Shaping a minibinder against a DUF6795 protein

The surface covered by our 73-residue binder combines exposed strands with loops, including a tail rich in acidic and hydrophobic side chains. It belongs to a DUF6795 domain-containing protein from Gammaproteobacteria. All structures and binding effects here come from prediction, not measurement.

Target: MFGLFKTYDVHMCSEVKGVLTLDGSPLGGIVVNRYLKFAYKLEKEDQTITNQDGSFYLPEVKIQSKIPGDMFSQESTFQLITVNYSDKSYELWRSKFPGLVELSEYKKKLSCLNGDLSSEKVNFAFQNDTDENLEFSASSICRWENDFEVYQINDDTDYFKDL

Starting binder: MPRLIEISDDGRYYIFEDEKGRRFEVQLLPNRPKRGAPLKLIAPNLPEGVTEEEVKKVLRKNKKRILKVFREL

The two are predicted to dock like this:
């Protein structure tokens, strides 16, 4: 009985396209780092350098894995994209990507990863087209024109009052 | 009393283990508590002998851990 230890294609992160600026001025020659970790085990890192116009690109990352997920949270990829500039670290993208297959919702955000280093990091939600009971979220200094709902966790609210 | 084993990175799924070693999953929604919306428990598949009240009690005991997840989404 053969065929029960198959490797699976795992999508870790969509291609990334963005522009890096400071106070609206392009930042060229800056290293953009990507760190990915699937199922708390499989790590990938890559980087690129911004062009003179501030633009940068990172390719889609896929891996082969033998992990059959018994628990839903173990089939996720931690995604972190950062820039170090003037002794500070800036998060262009921090999110958990669920599942094994590329999602258009993530691809759309990552294809417009436009960040200004003067901007504050925010938590935001974006729509999950396949599960209306859930929204996706990320943390970023970047901004999007659409499907970008900034939120904060308020210490004064008893979120647990109905529990 | 069941115990909380794991919280998914999106803050939606919560993996518990009861005293008999049975693992089960519940949800808290919305998975991000914007605009003061209180959390609701969805627990459709509790093992025999495990009650929603027991699960709620454990979740309340873990408020700091859960809020940390929501802040780090």
């Amino acid at each position: 009985m053969f065929g029960l230890f198959k490797t699976y294609d795992v999508h870790m992160c969509s291609e990334v396209k963005g522009v890096l600026t400071l106070d609206g001025s392009p930042l060229g020659g800056i290293v953009v780092n990507r760190y990915l970790k699937f199922a708390y085990k499989l790590e990938k890192e890559d980087q690129t350098i911004t062009n003179q116009d501030g633009s940068f690109y990172l390719p889609e990352v896929k891996i082969q894995s033998k992990i059959p997920g018994d628990m839903f949270s173990q089939e996720s990829t931690f995604q972190l994209i950062t820039v170090n500039y003037s002794d500070k670290s800036y998060e262009l993208w921090r999110s958990k990507f669920p599942g094994l297959v590329e999602l258009s919702e993530y691809k759309k955000k990552l294809s417009c990863l436009n960040g200004d280093l003067s901007s504050e990091k925010v938590n935001f939600a974006f729509q999950n087209d396949t599960d209306e009971n859930l929204e996706f979220s990320a943390s970023s200094i970047c901004r999007w024109e659409n499907d970008f709902e900034v939120y904060q966790i308020n210490d004064d609210t008893d979120y647990f009052k109905d529990l | 009393m069941p115990r909380l084993i794991e919280i998914s990175d999106d803050g939606r799924y919560y993996i518990f283990e009861d005293e008999k070693g049975r693992r089960f999953e519940v949800q808290l929604l919305p998975n991000r508590p914007k605009r003061g919306a209180p959390l609701k428990l969805i627990a459709p598949n509790l093992p025999e002998g495990v009650t929603e009240e027991e699960v709620k009690k454990v979740l309340r005991k873990n408020k700091k851990r859960i809020l940390k997840v929501f802040r780090e989404l």

Initially, the binder's helix and the loop spanning Pro33 to Leu39 meet the target's tail, from Ile153 to Leu163. Elsewhere, binder Asp9 pairs with target Lys96. Each round modifies the best design so far and is compared with it.

We begin with Ile15Thr+Glu25Gln+Arg60Met, whose predicted affinity is lower. Binder positions 15 and 25 have no steady contacts beforehand, but helix residue Arg60 hydrogen-bonds to the backbone of target Leu163. Methionine cannot donate that bond, a possible cost, although the variant has no reliable pose to inspect.

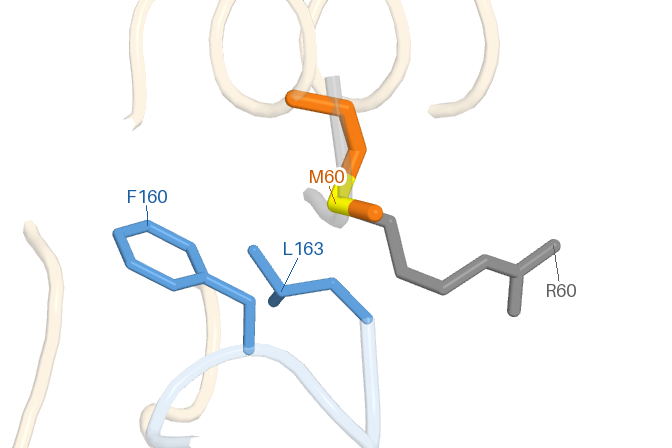
Arg60Met near target Phe160 and Leu163, with the old side chain gray, the new one orange and target residues blue. Here and below, any dashes link polar atoms that lie close in one sampled model; only those that persist from model to model count as bonds in the text.

Here is what Asp9Gly+Pro33Val+Pro38Arg does in the model: it lowers affinity. Glycine removes the carboxylate that binds target Tyr40, Ser76 and Lys96. The binder also gives up loop prolines that rest against the tail and probably stiffen the backbone. Its new placement is uncertain.

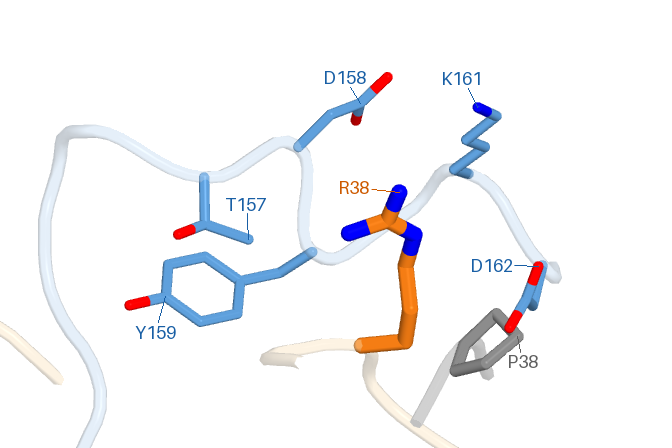
Pro38Arg beside target Tyr159, Lys161 and Asp162.

With Ile15Met+Leu29Tyr+Pro38Trp, predicted binding weakens. On the binder's strands, Ile15 makes no lasting contact and Leu29 only grazes target Asn133. Tryptophan may fit poorly where proline meets target Lys161 and Asp162, but no dependable complex emerges to test this.

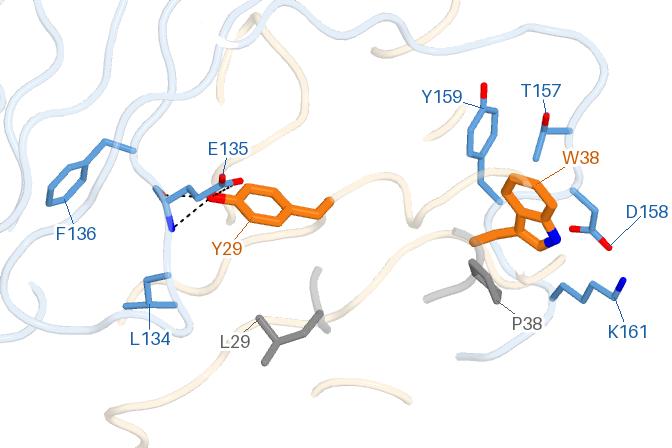
Pro38Trp and Leu29Tyr, with target Leu134, Glu135, Tyr159 and Lys161.

Next comes Ala37Glu+Arg60His+Leu73Val: a better binder, by prediction. Binder His60 keeps the hydrogen bond to target Leu163 and adds both packing and a backbone hydrogen bond at Phe160. Terminal Val73 settles against target Ser137 and Ala138, which leucine only brushed, while binder Glu37 just reaches target Tyr159. Compact side chains may fit better at 60 and 73, though neither is tested alone. Binder Arg32 loses its salt bridges. All three replacements carry forward.

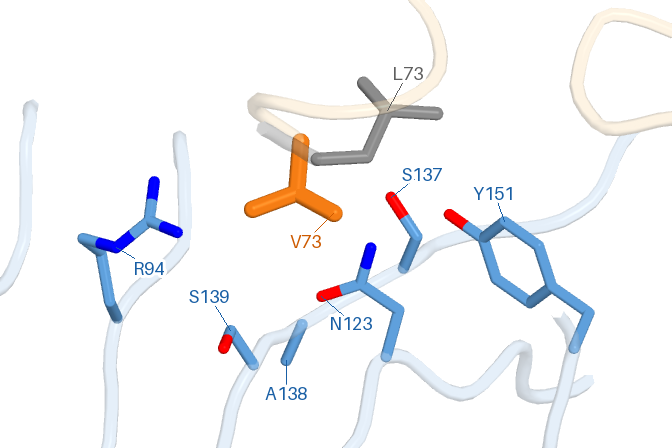
Leu73Val beside target Asn123, Ser137 and Ala138.

For Phe24Tyr+Arg32Pro, the computed effect on binding is roughly neutral, and neither is kept. Binder position 24 stays out of contact. Loop residue 32 trades hydrogen bonds to target Ser137 and Tyr151 for packing on Ala125, Glu135 and Tyr151. Binder Asn31 gains a backbone bond while Lys34 loses some packing, so gains and losses may cancel.

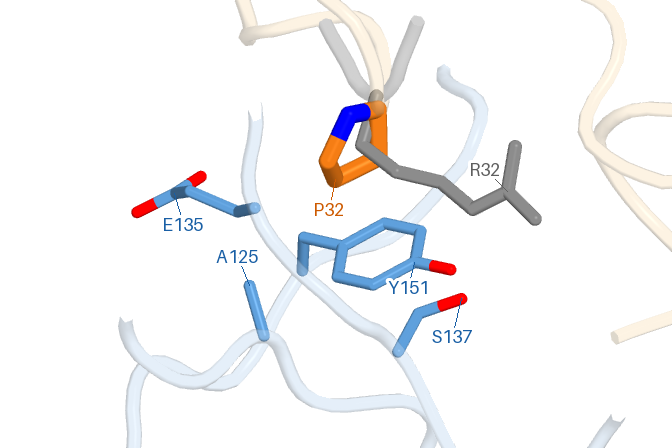
Arg32Pro among target Ala125, Glu135, Ser137 and Tyr151.

Given Arg12Lys+Pro38Tyr, the variant is expected to fall short of the best design so far. Lysine preserves the charge that pairs with target Asp131, but has less reach than arginine. Tyrosine adds bulk beside the tail. Without a trustworthy pose, either could be responsible.

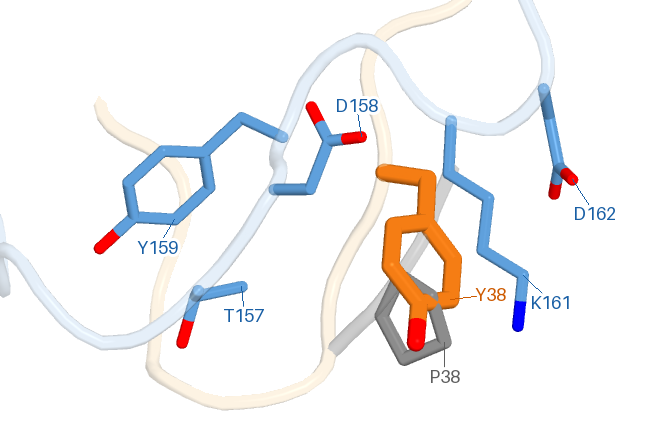
Pro38Tyr near target Tyr159, Lys161 and Asp162.

The Leu28Gln+Arg35Leu+Leu41Met variant's modelled affinity is far lower, and its pose is unresolved. Binder Leu28 packs against target Leu163, which binder Leu41 lightly touches, and binder Arg35 forms a salt bridge with target Glu149. Making a hydrophobic contact polar and a charged contact hydrophobic plausibly spoils both.

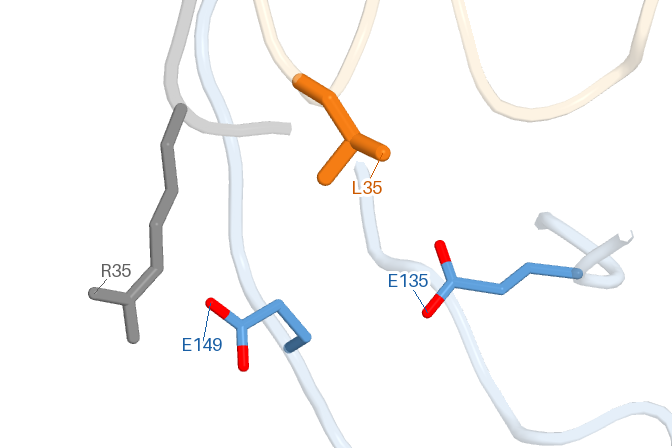
Arg35Leu near target Glu135 and Glu149.

Glu25Tyr+Val73Phe leaves predicted affinity about unchanged and is set aside. Binder position 25 loses its faint contact with target Phe72. The new terminal phenylalanine lies against target Arg94 and Ser95 instead of Ser137 and Ala138, apparently exchanging one patch for a comparable one.

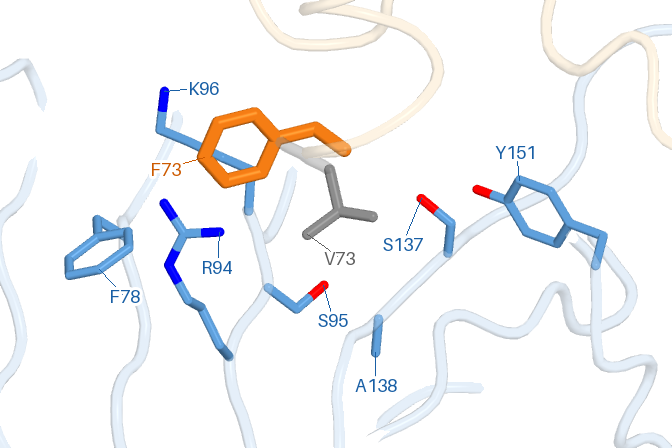
Val73Phe with target Arg94, Ser95, Ser137 and Ala138.

With Leu28Phe+Leu39Pro+Leu41Phe, computed binding weakens sharply. Binder Leu39 shares a backbone hydrogen bond with target Tyr159 and packs on Tyr159 and Phe160. Proline has no amide hydrogen and restricts the backbone, so it may disrupt this pairing. The phenylalanines may also crowd target Leu163. No credible pose distinguishes these explanations.

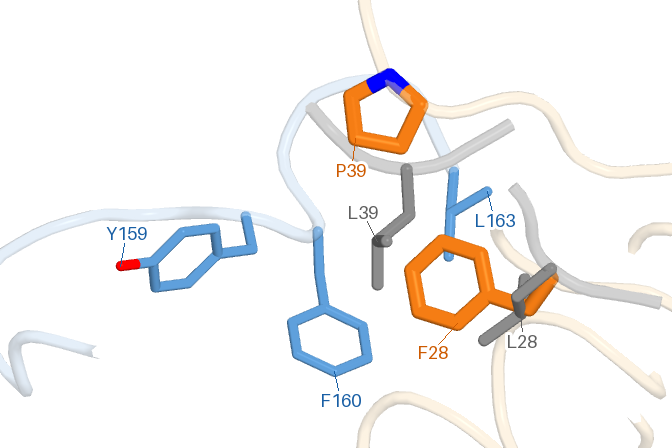
Leu39Pro and Leu28Phe laid onto the earlier design's pose, with target Tyr159, Phe160 and Leu163.

Ser8Tyr+Pro38Phe gives a worse binder in the prediction. Binder Tyr8 reaches target Gln74, where serine had no steady partner, and binder Phe38 extends proline's contacts to target Asp158 and Tyr159. However, binder Asp9 loses its hydrogen bonds to target Tyr40 and Ser76 and its packing on Lys96. Added contact need not repay what is lost elsewhere.

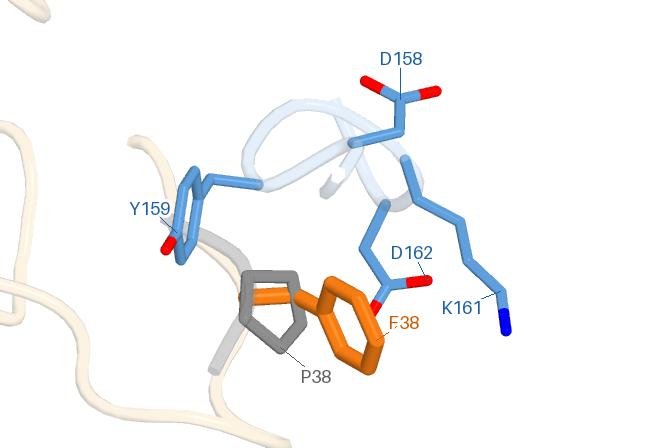
Pro38Phe against target Asp158, Tyr159, Lys161 and Asp162.

For Lys34Asn+Arg71Gln, the predicted effect on binding is strongly unfavorable. Binder Lys34 bridges target Glu135 and Glu149, while helix residue Arg71 pairs with target Asp155 and contacts Ile153. Shorter, neutral amides cannot form salt bridges, a likely explanation, though the variant cannot be placed reliably.

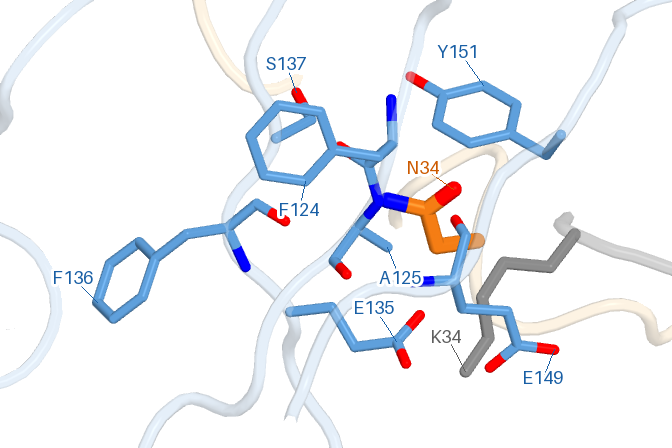
Lys34Asn laid onto the earlier design's pose, near target Glu135, Glu149 and Tyr151.

Given His60Trp+Leu67Val, we expect weaker binding than in the best design so far. Tryptophan may be too large to reproduce histidine's bonds to the tail backbone. Valine is less suited to helices than leucine and may not reach target Tyr159 and Phe160. The new contacts remain uncertain.

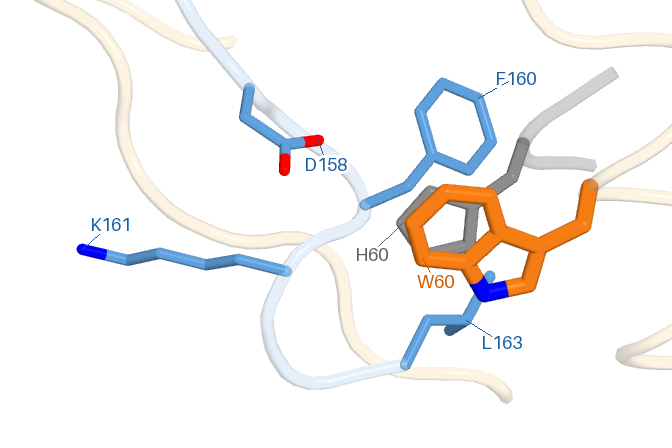
His60Trp near target Phe160 and Leu163.

The Pro38Lys+Phe70Leu variant seems, by computation, to have much lower affinity. Lysine replaces the rigid ring beside target Lys161 and Asp162, and leucine shrinks the helix side chain covering target Ile153. Both could loosen the hold on the tail, but no convincing pose shows how.

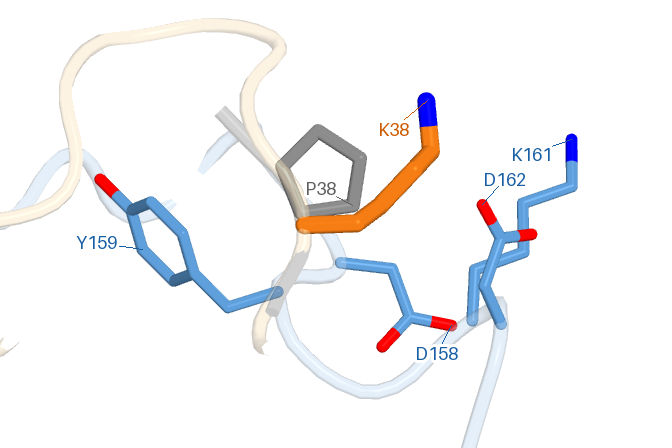
Pro38Lys beside target Lys161 and Asp162.

Pro33Leu+Gly36Leu lowers predicted affinity greatly, leaving no well-defined complex. Binder Pro33 lies against target Ile153 and Tyr159, and binder Gly36 skims target Thr157 and Tyr159. Proline and glycine often shape turns, so leucines may distort this loop despite its hydrophobic neighbors.

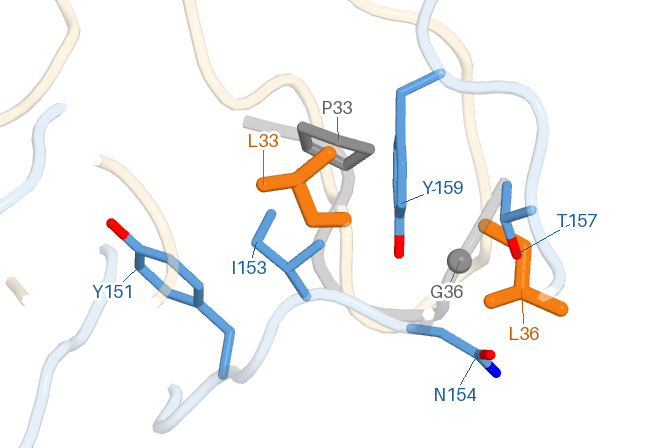
Gly36Leu and Pro33Leu near target Ile153, Thr157 and Tyr159.

With Phe24Tyr+Glu25Lys, modelled binding improves, and both are kept. Binder Tyr24 makes no steady contact, but Lys25 packs on target Phe72, which glutamate scarcely touched. Lysine's long hydrocarbon stem may suit that ring. Binder Arg23 also reaches Phe72, and binder Glu6 and Ile7 engage target Gln74. Tyr24 could still contribute indirectly.

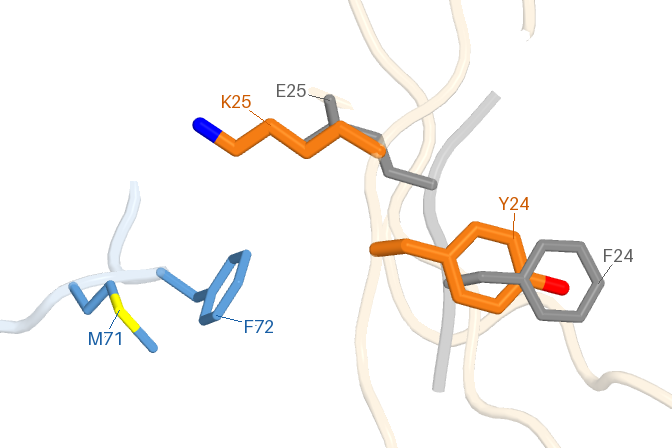
Glu25Lys and Phe24Tyr near target Met71 and Phe72.

Glu6Gln+Arg32Pro yields a far better predicted binder, and both carry forward. Binder Gln6 gives up glutamate's contacts with target Gln74. Binder Pro32 exchanges a hydrogen bond to target Ser137 for packing on Ala125, Glu135 and Tyr151, while binder Asn31 pairs backbone to backbone with target Asn133 and Glu135. Proline may hold the loop in a suitable shape. Yet it appeared in a neutral round earlier, so the gain may depend on Gln6 or Lys25; the contacts do not explain its size.

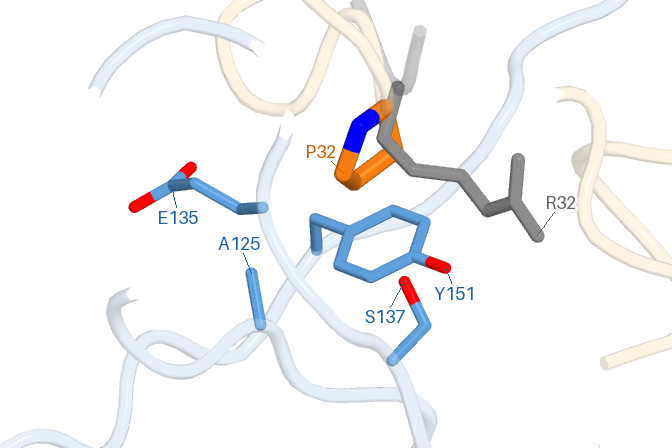
Arg32Pro against target Ala125, Glu135 and Tyr151, with Ser137 nearby.

This last variant is the best overall, with a confidently modelled interface and predicted binding far above the start. It carries Glu6Gln+Phe24Tyr+Glu25Lys+Arg32Pro+Ala37Glu+Arg60His+Leu73Val.

Final binder: MPRLIQISDDGRYYIFEDEKGRRYKVQLLPNPPKRGEPLKLIAPNLPEGVTEEEVKKVLHKNKKRILKVFREV

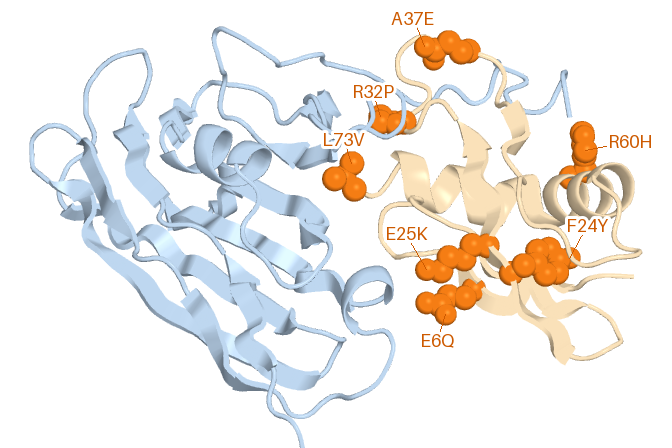
The final complex, with the target pale blue, the binder pale orange and side chains that differ from the start as orange spheres.

What does this target want? The predictions favor hydrophobic cover for its Ile153, Tyr159, Phe160 and Leu163, supplied by binder Leu28, Pro33, Leu39, Leu67 and Phe70, with His60 bonding to the tail backbone. They favor positive side chains at binder 34, 35 and 71, facing target Glu135, Glu149 and Asp155. The best model also has backbone pairing at binder 31 and 39, proline at 32, aspartate at 9, lysine at 25 and valine at 73, where phenylalanine seems tolerated too.

Since replacements always come in groups, individual preferences remain inferences. Still, the predictions argue against neutralizing those positive charges, putting proline at binder 39 or tryptophan at 60, and placing larger side chains at the binder's Pro33, Gly36 or Pro38.